# Redesigning a minibinder against a MIP18 family-like protein

The target was a MIP18 family-like domain-containing protein from Cimicoidea: MLSPILKRFKLLMNKQVEVISDLPSAGGPVKHELLIKENTELKEGVYDTLKNIRDPEKPATLEDLNVINEDDIEVTRNFDNSIYMIKVVFTPTVPHCNLATLIGLCIRIKLQNCLPQKHKLQICVKKGTHQAEDEVNKQINDKERVAAAMENISLQEKVKECIAEEE

The starting binder was a helical minibinder of 78 residues: SEEEKEEIKAFAELIISRVKEAIENIPDFDKELAEKFMRQLRRAGRKGSEKEALRTAMSYARYSEQMRELFLRILEQQ

Here is the predicted structure of the unmutated complex.
Amino acid sequence: MLSPILKRFKLLMNKQVEVISDLPSAGGPVKHELLIKENTELKEGVYDTLKNIRDPEKPATLEDLNVINEDDIEVTRNFDNSIYMIKVVFTPTVPHCNLATLIGLCIRIKLQNCLPQKHKLQICVKKGTHQAEDEVNKQINDKERVAAAMENISLQEKVKECIAEEE
Amino acid sequence: SEEEKEEIKAFAELIISRVKEAIENIPDFDKELAEKFMRQLRRAGRKGSEKEALRTAMSYARYSEQMRELFLRILEQQ
Repeated sequence: MLSPILKRFKLLMNKQVEVISDLPSAGGPVKHELLIKENTELKEGVYDTLKNIRDPEKPATLEDLNVINEDDIEVTRNFDNSIYMIKVVFTPTVPHCNLATLIGLCIRIKLQNCLPQKHKLQICVKKGTHQAEDEVNKQINDKERVAAAMENISLQEKVKECIAEEE
Repeated sequence: SEEEKEEIKAFAELIISRVKEAIENIPDFDKELAEKFMRQLRRAGRKGSEKEALRTAMSYARYSEQMRELFLRILEQQ
């Protein structure tokens, strides 16, 4: 007796196995369509992962505050399709938001924790929406700056609060 | 509906239970990947989101042959 979700899961799994077993040599038209479908699915998964991050100051999520929108997420591949390239653009609620860097760190850490796919991540403040967007972008994308920021226990705890899953 | 959400939660619990068994019983099962999966699937189950639950499971099955084979075995036993 299969529940409706198990029936749907079985159907989807059988289709996925059929598509994989039918793949031609790399570069065929079927492979191109599969890659586009995979990129779209990852884009949706990235949004679902990020939308419920809590704002550091307001009792609201990033989705509620329009800090992030699905259209602001881009997914592509590197030259041999082995690594996803993910770009996330976010919009601080006000141009002088002191917590834009914290929001960017929350995005980075949440995706590191939750995505199975091998990826490279770029996070940007939407151009024209923050007074110091270039500095924020540098702080949240530079590997050494991110590592240094996450050594701060107080900042770590704030990030954990914002990205915590509800029970 | 409440029935649909309960169904999604039960689905998540079933799959998570089987992933835990795989971690214990299958040599070289990717524990780190499995733990990421279980965390995401548990979230989808708590929300009662079929779309998120299925997307999560299908993404991991595409990425990992081990997860794909496990899910197929689960479905055969159901």

The site had a largely hydrophobic side and a more polar one. Binder helices 1, 3 and 4 gathered around the target's N-terminal helix, which presented I5, L6, F9, L12 and M13. Binder helices 2 and 3 met the target's N113 to Q117 segment and its acidic residues E38, E44, D48 and E165.

All complexes described here were modeled, and all outcomes were predicted from those models, not measured. Each design was made from, and compared with, the working design, meaning the best one up to that point.

## Design 1: E7->D

Binder E7, in helix 1, only grazed target P4 and I5. Shortening it to aspartate left the ranking about level, and the change was not kept. D7 had the same charge and the same marginal contacts, suggesting that length mattered little here.

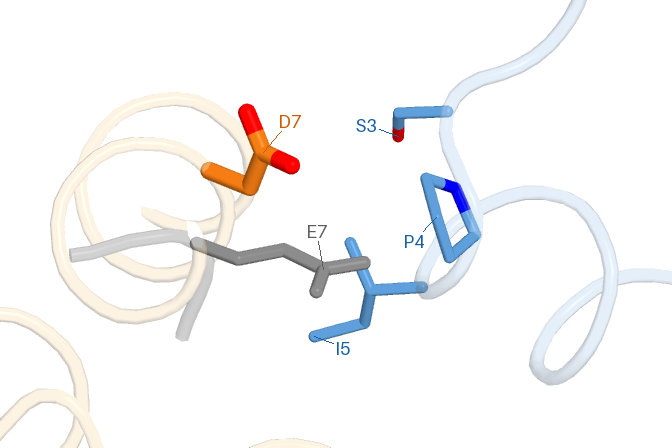
E7->D beside target S3, P4 and I5, with the old side chain in gray, the new one in orange and target residues in blue. These views use one predicted model apiece and draw its polar contacts as dashes; the discussion ignores those that don't recur across predictions.

## Design 2: L54->E

Glutamate replaced binder L54, which lay in helix 3 against target I5, R8, F9 and L12. The design ranked worse and was dropped. Its placement on the target was too uncertain to read contacts from, but burying a charge among hydrophobic side chains was probably costly, even with target R8 nearby.

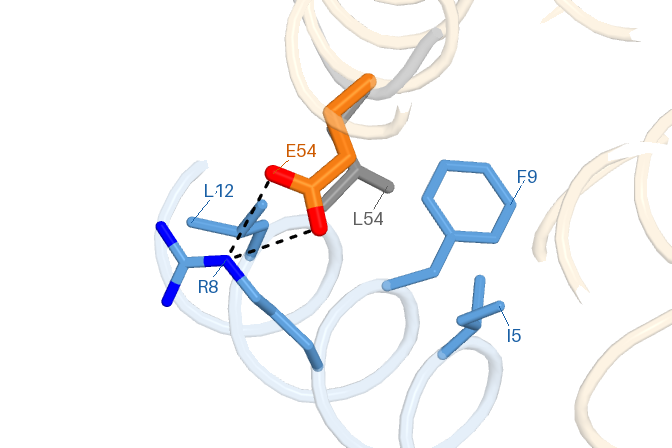
L54->E with target I5, R8, F9 and L12.

## Design 3: R43->A and Y63->A

Two binder residues became alanine. R43, in helix 2, had formed a salt bridge with target E165 while sitting near the positive target K110. Y63, in helix 3, had rested on target P116 and Q117.

The pair ranked better and gave the new working design. A43 still touched target E165, and A63 target P116. Binder K36 and Y60 gained hydrogen bonds to the target backbone at Q112 and C114, while binder S59 and R62 lost theirs to target Q117 and Q16. Removing bulk may have let the helices settle differently, though this design could not separate the two changes.

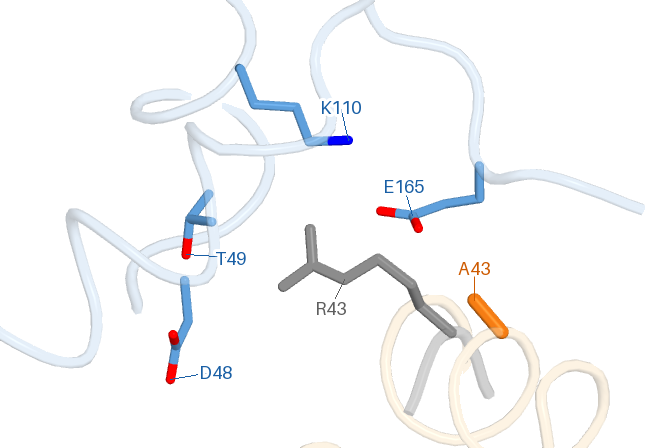
R43->A with target D48, T49, K110 and E165.

## Design 4: K47->R

Binder K47, in helix 2, made a salt bridge with target E165. Arginine in its place was predicted to stabilize the complex and was carried forward. R47 gave up the bridge and merely brushed target N52 and E165. Binder S59 regained its hydrogen bond to target Q117, while binder E7 lost one to the backbone of target I5. These exchanges did not clearly explain the gain.

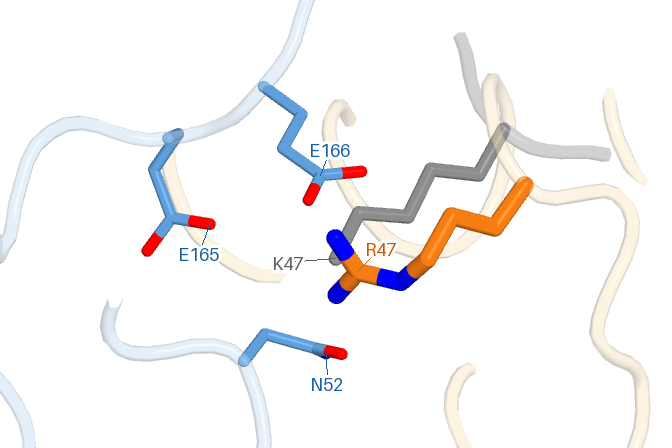
K47->R near target N52, E165 and E166.

## Design 5: Y60->F

In helix 3, binder Y60 leaned on target P116 and hydrogen-bonded to the backbone of target C114. With phenylalanine, which lacks the hydroxyl, the design ranked higher and became the working design.

F60 kept the proline contact without the hydrogen bond. Binder R46 gained a bond to the backbone of target E165, and binder R62 lost its salt bridge with target E38. The ring seemed to be the useful part, since a hydroxyl can cost more to strip of water than its hydrogen bond repays.

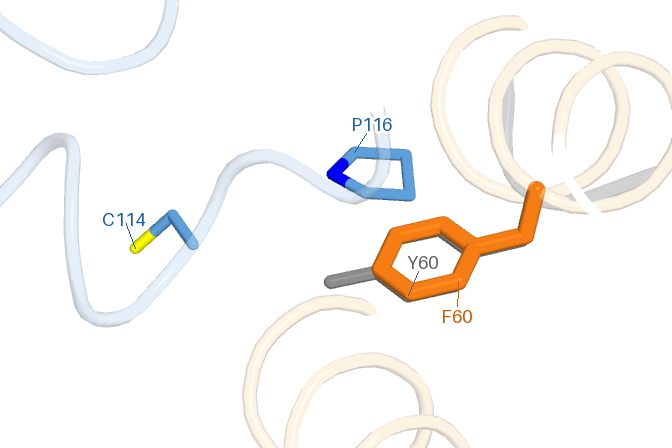
Y60->F beside target C114 and P116.

## Design 6: Q40->Y

Binder Q40, in helix 2, touched target C114 and hydrogen-bonded to its backbone. A tyrosine there ranked far lower and was discarded. Y40 lay against target N113 and C114 but bonded to the backbone of target Q112 instead. Binder K36 lost its own bond to that backbone, and binder A43 and R46 lost contacts with target E165. The bulky ring probably disturbed a closely fitted polar network.

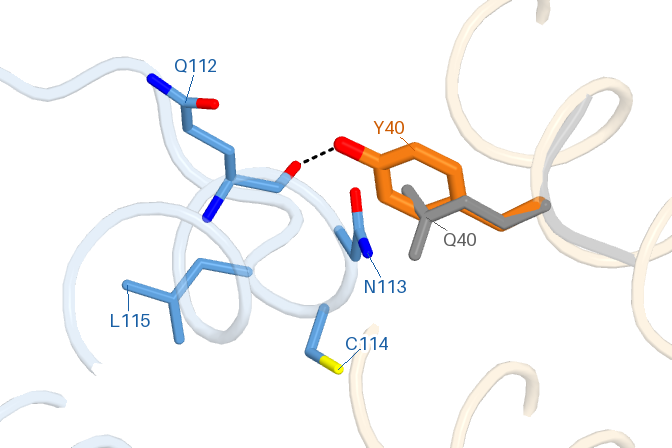
Q40->Y with target Q112, N113, C114 and L115, the old binder superimposed on the new pose.

## Design 7: I8->T and R55->A

Binder I8, a helix 1 contact of target I5, became threonine. Binder R55, salt-bridged from helix 3 to target E44 and D48, became alanine. Together the changes were predicted to destabilize the complex, and neither was kept.

T8 still met target I5, but A55 had no lasting partner, and hydrogen bonds from binder R46 and S59 disappeared. Lost charge pairing was a plausible cause, although the more polar residue at position 8 could also have contributed.

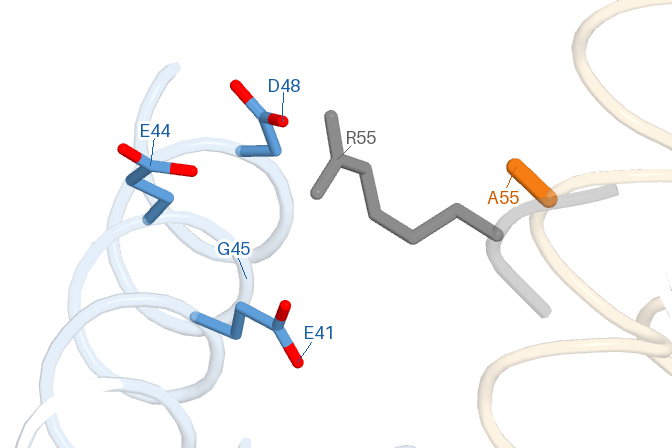
R55->A opposite target E41, E44, G45 and D48.

## Design 8: S59->N

Asparagine replaced binder S59, a helix 3 residue hydrogen-bonded to target Q117. The ranking hardly moved, so serine stayed. N59 preserved the bond and also reached target P116, an extra contact that apparently added little.

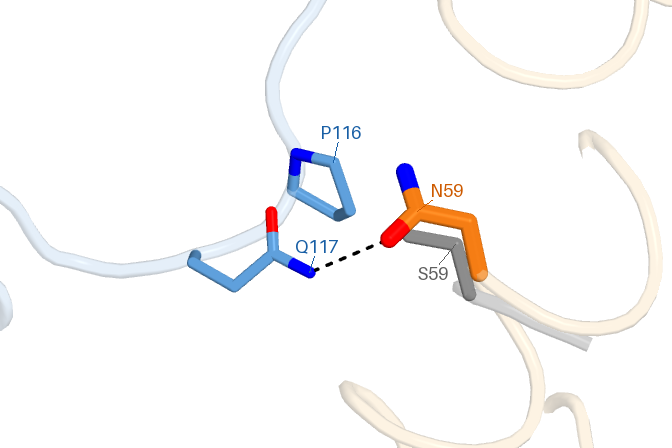
S59->N beside target P116 and Q117.

## Design 9: E7->D

Binder E7, now in light contact with target S3, P4 and I5, was again changed to aspartate. The result ranked alongside the working design and was not adopted. D7 skimmed target P4 and I5. Binder R46 lost its bond to the backbone of target E165, which suggested that this bond was dispensable.

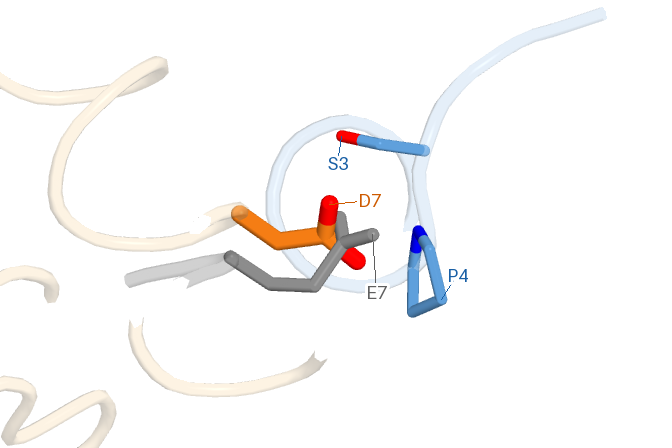
E7->D near target S3 and P4.

## Design 10: T56->I

Binder T56, in helix 3, had no persistent contact with the target. Changing it to isoleucine gave a better-ranking design, which became the working design.

I56 did not engage the target either, but the backbones of binder M58 and R62 gained hydrogen bonds to target Q16, while binder R46 and R55 lost contacts with target E165 and E44. Isoleucine is more hydrophobic than threonine and suits a helix better, so it may have acted indirectly by steadying helix 3.

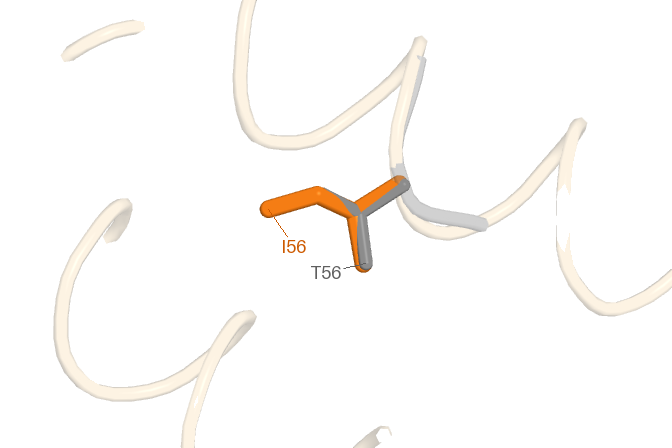
T56->I, with no target residue near enough to be drawn.

## Design 11: Q40->S

Binder Q40, still touching target C114 and bonded to its backbone, was shortened to serine. This ranked lower, and glutamine remained. S40 scarcely reached target C114 and made no hydrogen bond to it. Both a larger and a smaller residue had now lost that bond and fallen in rank, suggesting that glutamine's reach and amide group fitted the gap.

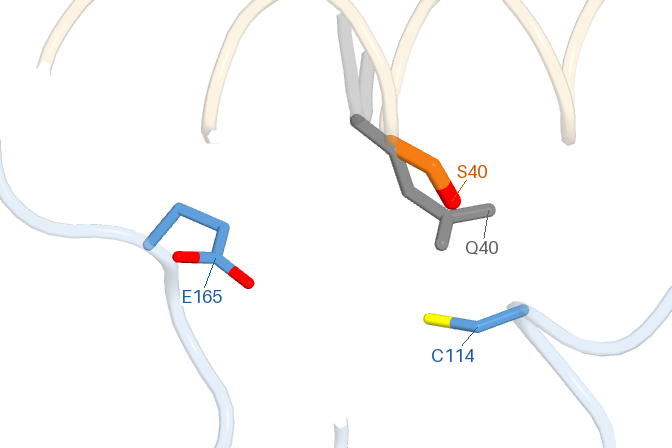
Q40->S with target C114 and E165.

## Design 12: L75->F

In helix 4, binder L75 nestled against target F9, K10 and M13. Phenylalanine was predicted to destabilize the complex and was set aside. F75 kept those neighbors and added target L6, but binder L14 lost its contact with that residue, and the backbone bonds from binder M58 and R62 to target Q16 vanished. Despite some new bonds elsewhere, the ring likely crowded an already filled space.

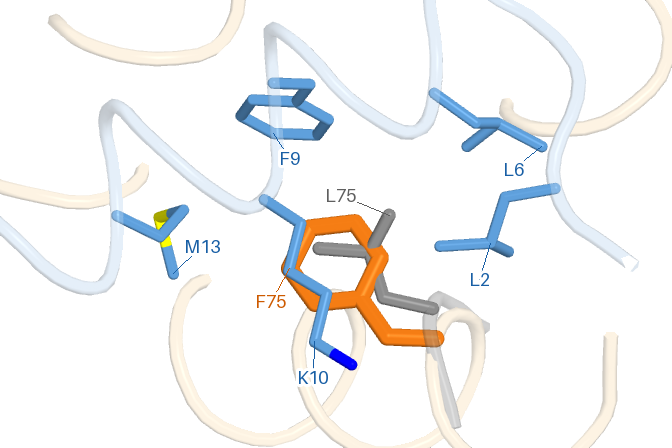
L75->F among target L2, L6, F9, K10 and M13.

## Design 13: E7->D

Binder E7 now rested against target P4 when aspartate was substituted once more. The rank was essentially unchanged, and glutamate stayed. D7 made only glancing contact with target P4 and I5, so the closer fit of E7 seemed to be worth little.

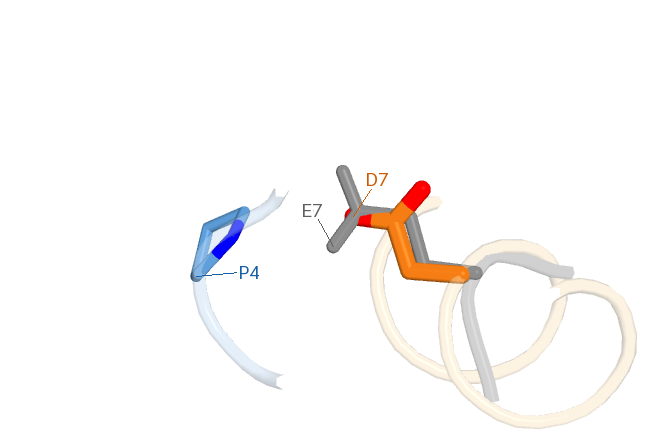
E7->D next to target P4.

## Design 14: R39->N

Binder R39, in helix 2, hydrogen-bonded to the backbone of target N113 and touched target E165. An asparagine there ranked about the same and was not carried forward. N39 held neither contact. Perhaps the arginine's interactions only just repaid the cost of ordering a long, flexible side chain.

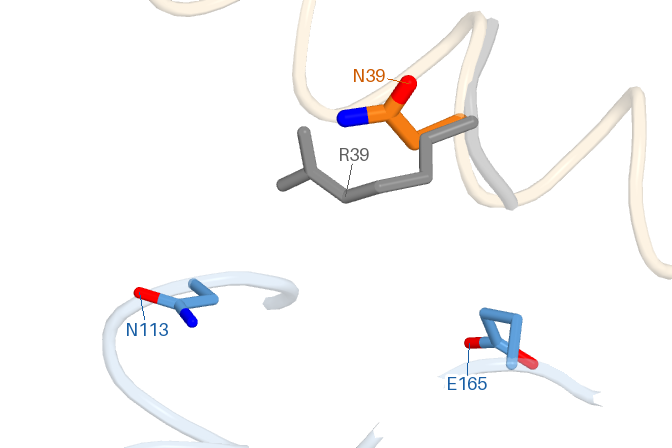
R39->N with target N113 and E165.

## Design 15: A43->R

Binder A43, which touched target E165, was returned to the original arginine. The design ranked far worse, so alanine was retained. R43 restored the salt bridge with target E165, but binder M58 and R62 lost their backbone bonds to target Q16. The long side chain may have shifted how the binder sat. This reversal isolated the value of alanine at position 43 in the working design, while leaving that of Y63->A unknown.

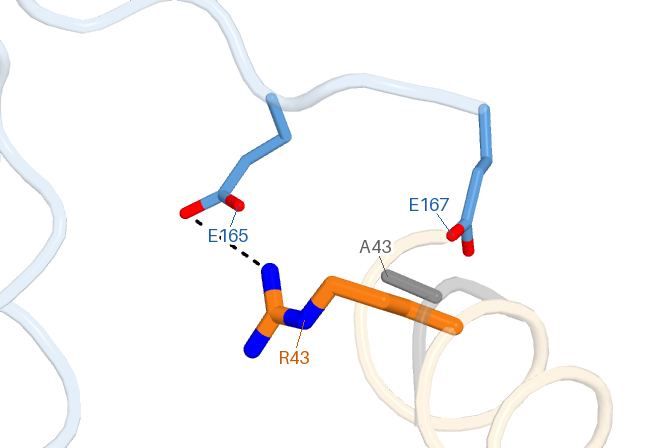
A43->R near target E165 and E167.

## Design 16: E52->Q

Binder E52, in helix 3, formed a salt bridge with target K51. Neutral glutamine made no appreciable difference to the ranking, and the working design stood. Q52 lay loosely beside target D48 and K51. With both charges nearby, the glutamate's attraction and repulsion may have roughly canceled.

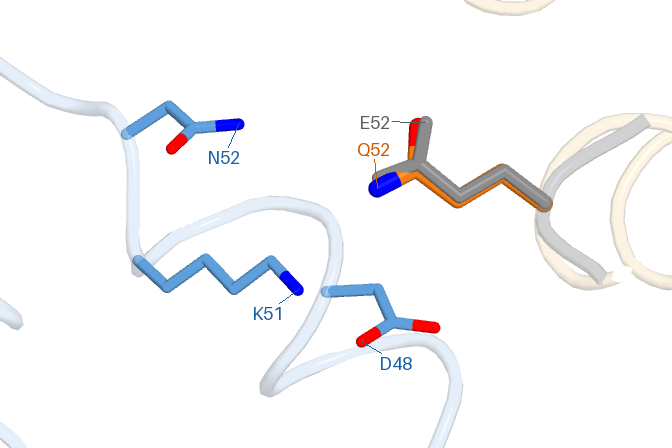
E52->Q with target D48, K51 and N52.

## Design 17: R62->E

This change reversed the charge of binder R62, in helix 3, which touched target Q16 and I20, bonded to Q16 through its backbone and paired with target E38. The design ranked about level and was not kept. E62 sat near the like charge of target E38 but found hydrogen bonds to target Y84 and Q117, which may have offset the losses.

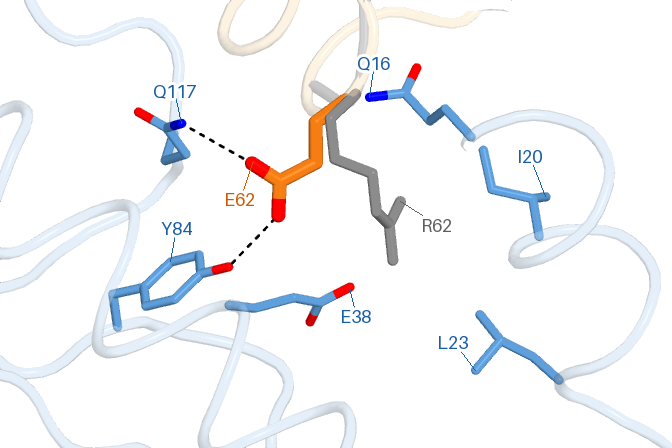
R62->E among target Q16, I20, L23, E38, Y84 and Q117.

## Design 18: R46->L and R55->L

Leucine replaced two binder arginines. R46, in helix 2, had only fringe contact with target E165 and E166, whereas R55 lay against target G45 and D48 and formed a salt bridge with the latter.

The combination ranked far lower and was rejected. No reliable binding arrangement emerged, so the new contacts were unknown. As in design 7, removing R55 may have left an acidic patch without a partner, but both designs included a second change.

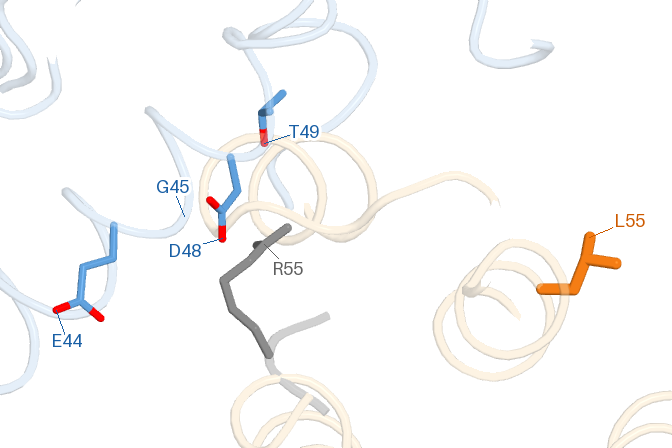
R55->L with target E44, G45, D48 and T49, the variant superimposed on the earlier design's pose.

## The final design

Design 10 was the best overall, carrying R43->A, K47->R, T56->I, Y60->F and Y63->A. It ranked far better than the starting binder, and its interface was modeled with confidence.

Its sequence was: SEEEKEEIKAFAELIISRVKEAIENIPDFDKELAEKFMRQLRAAGRRGSEKEALRIAMSFARASEQMRELFLRILEQQ

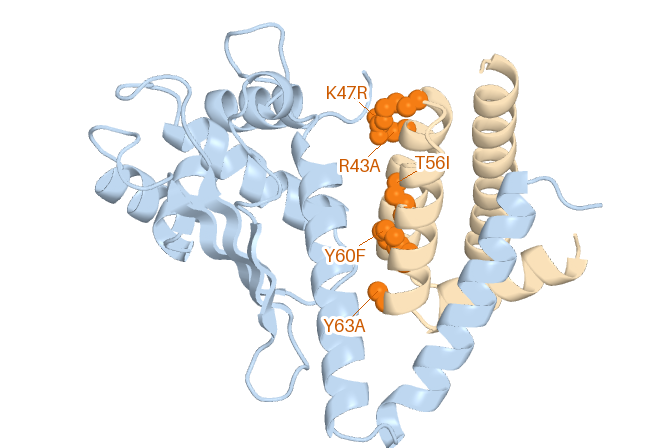
The whole final complex, with the target in pale blue, the binder in pale orange and side chains that differ from the start as orange spheres.

## What this target wants from a binder

The predictions favored a snug hydrophobic surface around target I5, L6, F9, L12 and M13. Binder I8, F11, L14, L54, A57, M58, A61, F71, L72 and L75 supplied it, although most were never varied. Leucine was preferred to a negative charge at position 54 and to a larger ring at 75.

Along target Q112 to Q117, they favored glutamine at binder position 40 to reach the backbone, and phenylalanine over tyrosine at 60 against target P116. Elsewhere in the binder, they preferred a small alanine at 43, arginine at 47 and a hydrophobic isoleucine at 56, the last two with little or no direct target contact. Arginine at 55, facing target D48, appeared worth keeping, though it was never changed alone. Binder positions 7, 39, 52, 59 and 62 tolerated the polar replacements tried.

By these predictions, a binder should avoid charge or extra bulk within the hydrophobic patch, any replacement at position 40 that loses the bond to target C114, and arginine at 43, even though it offers a salt bridge.